# Substitutions in a minibinder against a Bifidobacterium nucleotidyltransferase domain protein

The target is a nucleotidyltransferase domain protein from Bifidobacterium.

Target sequence: MDGVVTFDDVREAASVVAPQHGVSEMYVYGSVARGDNHTDSDVDLIYSMGPGHKATAGTIMGLKDDLERRLGKDVSLISKRALLFNAEHTPSDRLFYNAIRADLKQVL

Starting binder sequence: MSDRKEELIRELRLSIEVLRRAARAAAAGSREGYNQAFDVLFNMPSEVRELRTNYPDDPEARRLLRELA

All structures and outcomes here come from computational predictions of the interface, and none is measured.

## Contacts near target K54 to G58

The E11W mutant's affinity is estimated to be lower than that of the starting design, which remains the incumbent. On binder helix 1, E11 hydrogen-bonds to target T56 and the backbone of A57 and G58. Tryptophan cannot accept such bonds as a carboxylate does, but the mutant has no reliable placement on the target, so the cause is uncertain.

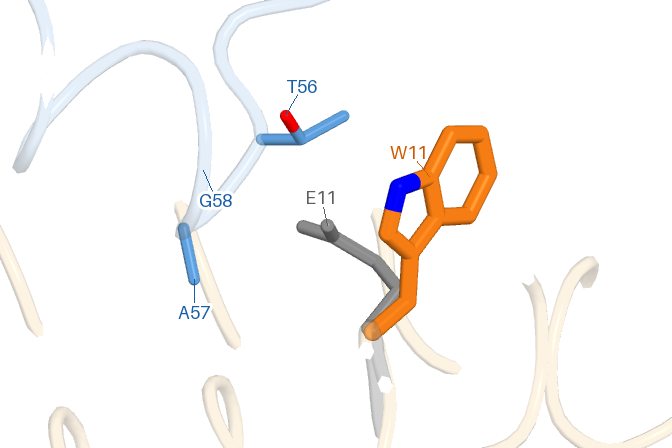
E11W near target T56, A57 and G58, with the old side chain gray, the new one orange and target residues blue. These views use one predicted model apiece and draw its polar contacts as dashes; the text follows the consensus of the predictions, so the two can differ.

The sequence containing N43Y is predicted to bind about as tightly as the incumbent, and is not kept. On helix 2, N43 lies against target K54 and hydrogen-bonds to the A55 backbone. Tyrosine spreads across target K54, A55, T56 and R81, bonding to R81 instead. The broader contact may only repay the lost backbone bond.

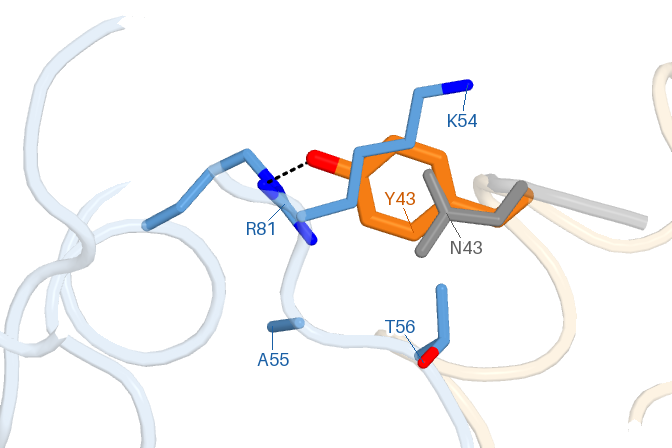
N43Y beside target K54, A55, T56 and R81.

## Along the binder's helical face

In this model, N35G appears to leave the binder better at binding, and the mutant becomes the incumbent. N35, on helix 2, rests on target I78 and A82 and hydrogen-bonds to N86, whereas glycine only grazes A82. Lost contacts do not explain a gain; perhaps the asparagine is crowded or costly to bury.

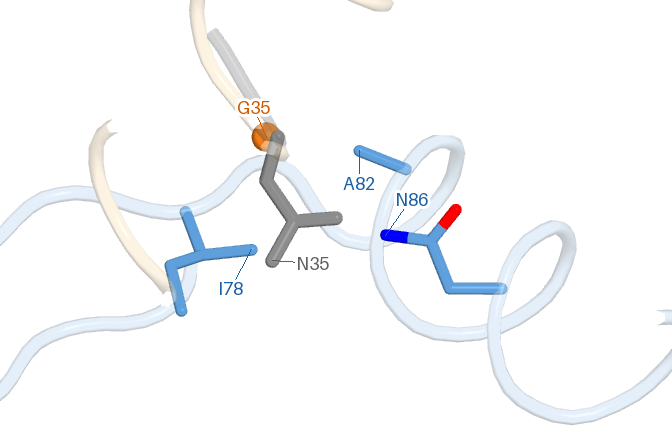
N35G beside target I78, A82 and N86.

The affinity of a mutant combining R31I, E32T, D39Q and N43E is estimated to be far below the incumbent's. It removes the salt bridges from binder R31, E32 and D39 to target D93, K64 and R81, respectively. Losing those charge pairs is a plausible cause, but no dependable complex emerges and no substitution can be singled out.

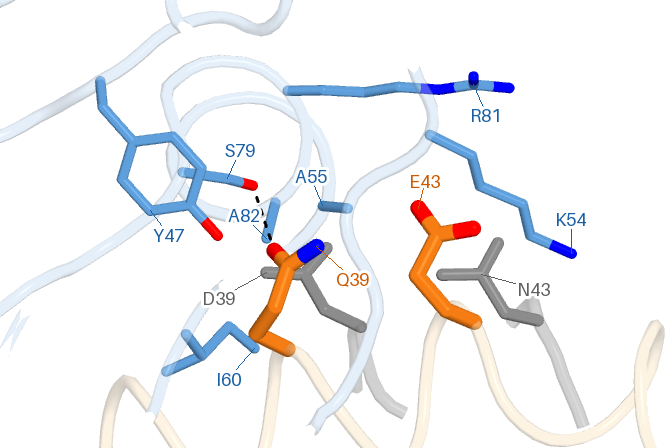
D39Q and N43E near target K54, A55, S79 and R81.

The sequence containing R31V, Q36M, D39Y and S46P is predicted to bind far more loosely. The charges of binder R31 and D39 go again, Q36 is replaced where it meets target I60, and proline may distort helix 2 where S46 brushes target K54. The mutant's position is too uncertain to separate these effects.

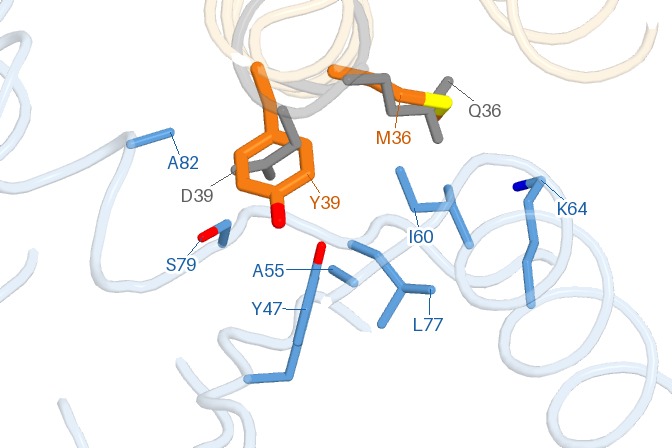
D39Y and Q36M near target A55, I60 and S79.

In this model, L14M, S30D, R31A and N43D together leave the binder far worse at binding. In the incumbent, L14 touches target M61, R31 reaches target D93 and F96, and N43 bonds to the target backbone, while loop residue S30 has no stable partner. The shift toward negative charge may hurt, though there is no trustworthy complex to inspect.

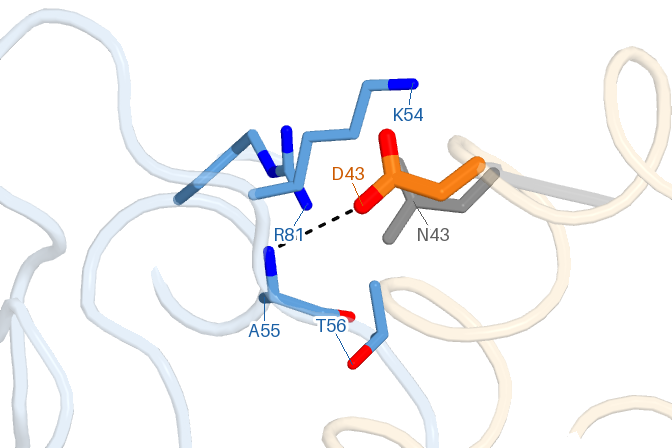
N43D beside target K54, A55, T56 and R81.

With E11M, E32V, F38Y and V40M, estimated affinity is far lower. Both binder glutamates had hydrogen-bonded to the target backbone, which their hydrophobic replacements are ill suited to do. Bulk also grows where F38 meets target R81, A82 and F85 and where V40 meets target A57. Either effect could matter, as the binding mode is unresolved.

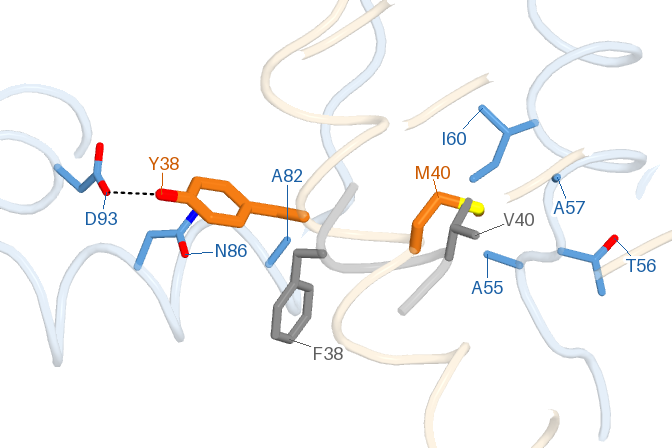
F38Y and V40M near target A57, I60, A82 and N86.

## Helix 2 opposite target L77 and D93

The sequence containing Y34R is predicted to bind far more tightly, and becomes the incumbent, retaining N35G. Binder Y34 has no persistent contact by this stage. Arginine lies against target D93, forms a salt bridge with it and hydrogen-bonds to T90, so a long cationic side chain probably suits this acidic spot. Meanwhile, binder L14 gains target A57, and E11 loses its bond to target G58.

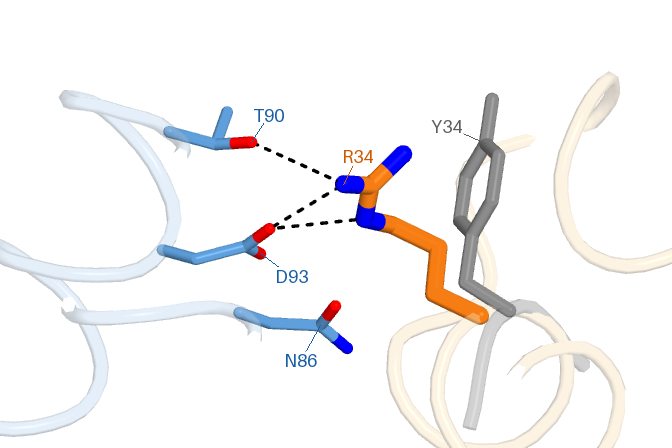
Y34R beside target N86, T90 and D93.

In this model, R31P, E32S, R34Y and G35N together make binding far worse. Both earlier gains are reversed, and tyrosine again finds no lasting partner. Binder P31 keeps only target F96, and S32 touches target I78 and F96 without the glutamate's bonds to K64 and L77. Nothing now pairs with the charge of target D93, which may contribute.

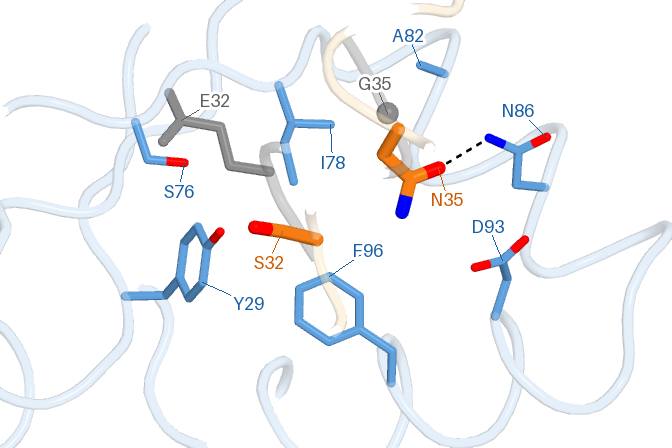
E32S and G35N near target S76, I78, N86 and F96, with the old binder overlaid on the new pose.

The affinity of the E32K, R34T, D39N and V40F mutant is estimated to be far lower. It reverses or removes the charges facing target K64, D93 and R81, and puts a large ring where valine meets target A57. Any of these could contribute, and the model settles on no clear arrangement.

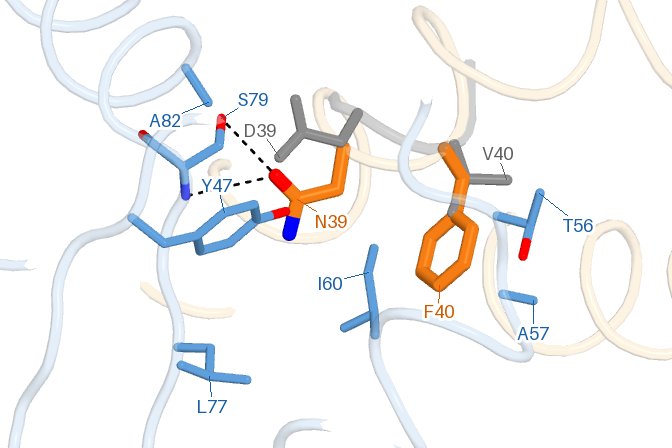
D39N and V40F near target A57, I60 and S79.

The sequence containing E32R alone is predicted to bind far more loosely. Binder E32 pairs with target K64, lies on S76 and hydrogen-bonds to the backbone of strand residue L77. Arginine loses all of this and merely skims target D42, while binder L14 and V18 lose target A57. The strand probably needs a hydrogen-bond acceptor, which arginine's side chain cannot supply.

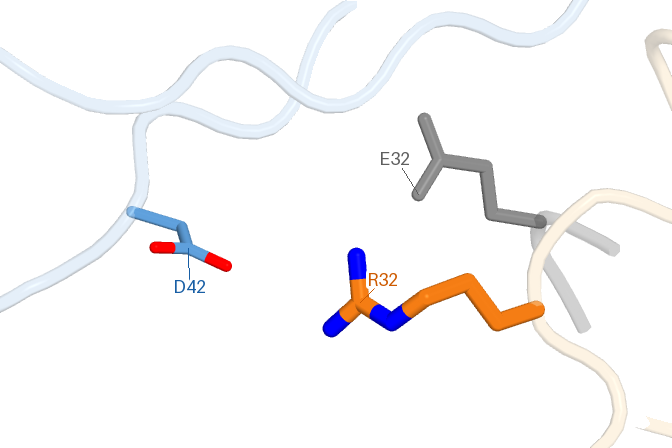
E32R near target D42, with the old binder overlaid on the new pose.

## Both helices opposite target A55 to K64

In this model, E11Y appears to leave the binder worse at binding. E11 has no consistent contact in the incumbent, whereas tyrosine reaches target T56, and binder N43 regains target K54. These added contacts do not explain the loss.

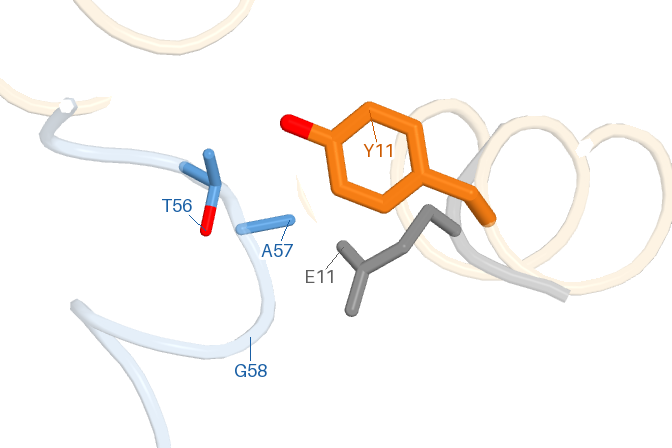
E11Y beside target T56, A57 and G58.

The mutant carrying L14K, R31A, Q36R and F38Y has a lower estimated affinity than the incumbent. Binder K14 loses target M61, A31 retains only target F96, and Y38 keeps the phenylalanine's partners. R36 still touches target I60 but brings positive charge near K64, whose salt bridge to binder E32 disappears. Repulsion and poorer hydrophobic packing are both plausible.

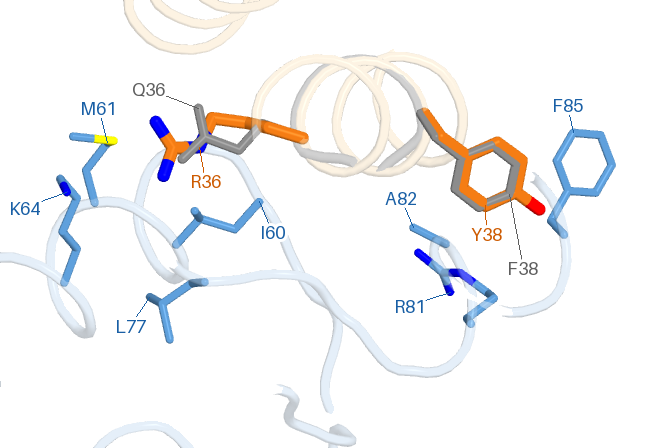
F38Y and Q36R near target I60, K64, R81, A82 and F85.

The sequence containing D39H is predicted to bind far more loosely. Histidine preserves the aspartate's contact with target A55 and its hydrogen bond to S79, but loses the salt bridge to R81. That suggests the negative charge matters, although binder L14 and V40 also slip off target A57, and R34 loses target T90.

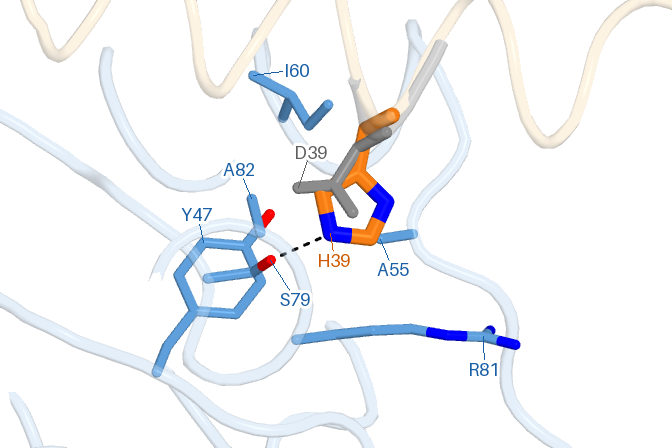
D39H beside target A55, S79 and R81.

## The ends of helix 2

In this model, E6R, R31P, F42Q and N43T together improve binding, and all pass into the incumbent. Binder position 6 stays without a stable contact. P31 keeps target F96 but gives up S92 and D93; proline is often tolerated at the start of a helix, and binder R34 still pairs with D93. Q42 largely releases target R81, while T43 trades the bond to target A55 for packing against K54 and T56. Binder Q36 gains a bond to the target L77 backbone, and E32 gains target I78 but loses K64. No single substitution can take the credit.

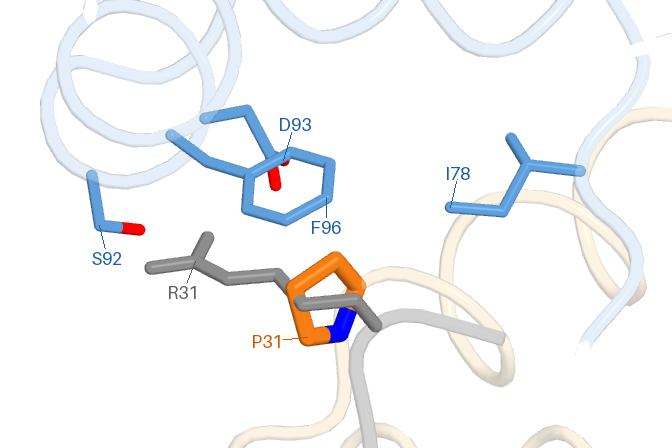
R31P beside target I78, S92, D93 and F96.

On this background, the E32R mutant's affinity is estimated to be far lower. Arginine stays against target S76 and I78, hydrogen-bonds to Y29 and S76, and pairs with D44. Yet the glutamate's bond to the target L77 backbone is gone, and binder Q36 and V40 lose target I60 and A57, respectively. With the K64 bridge already absent, the backbone bond and nearby packing look like the important losses.

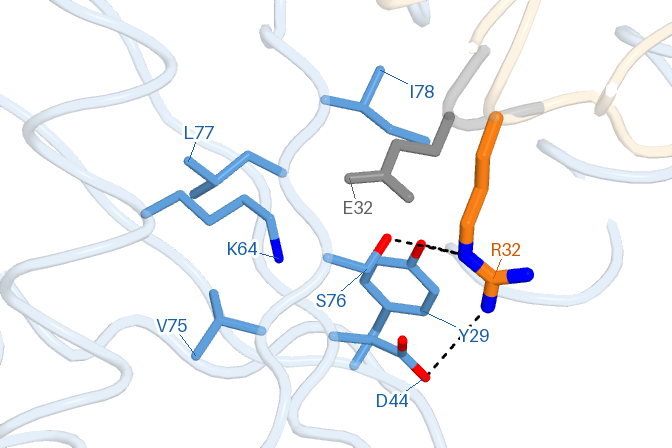
E32R among target Y29, D44, S76, L77 and I78.

## The whole interface

The best design carries E6R, R31P, Y34R, N35G, F42Q and N43T. It is predicted to bind far better than the starting design, with a confidently modelled interface.

Final binder sequence: MSDRKRELIRELRLSIEVLRRAARAAAAGSPEGRGQAFDVLQTMPSEVRELRTNYPDDPEARRLLRELA

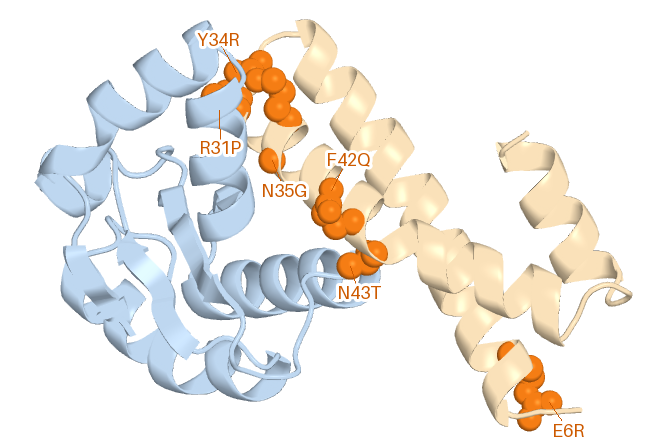
The final complex, with the target pale blue, the binder pale orange and side chains that differ from the start as orange spheres.

The predictions favor polar anchors along binder helix 2: glutamate at 32 for the target L77 backbone, arginine at 34 for target D93, and aspartate at 39 for target S79, although its bridge to R81 is absent from the final model. Glycine is preferred to asparagine at 35, and glutamine at 36 reaches target I60 and L77.

Around these anchors, the favored design packs L14 and V18 against target M61, V18 and V40 against target A57, and F38 against target R81, A82 and F85. Binder P31 meets target F96, and T43 meets target K54 and T56. None of these packing choices is tested alone.

The predictions disfavor arginine at binder position 32, histidine at 39, large aromatics at 11, and combinations that strip away several charge pairs. Extra contacts alone do not reliably improve predicted binding.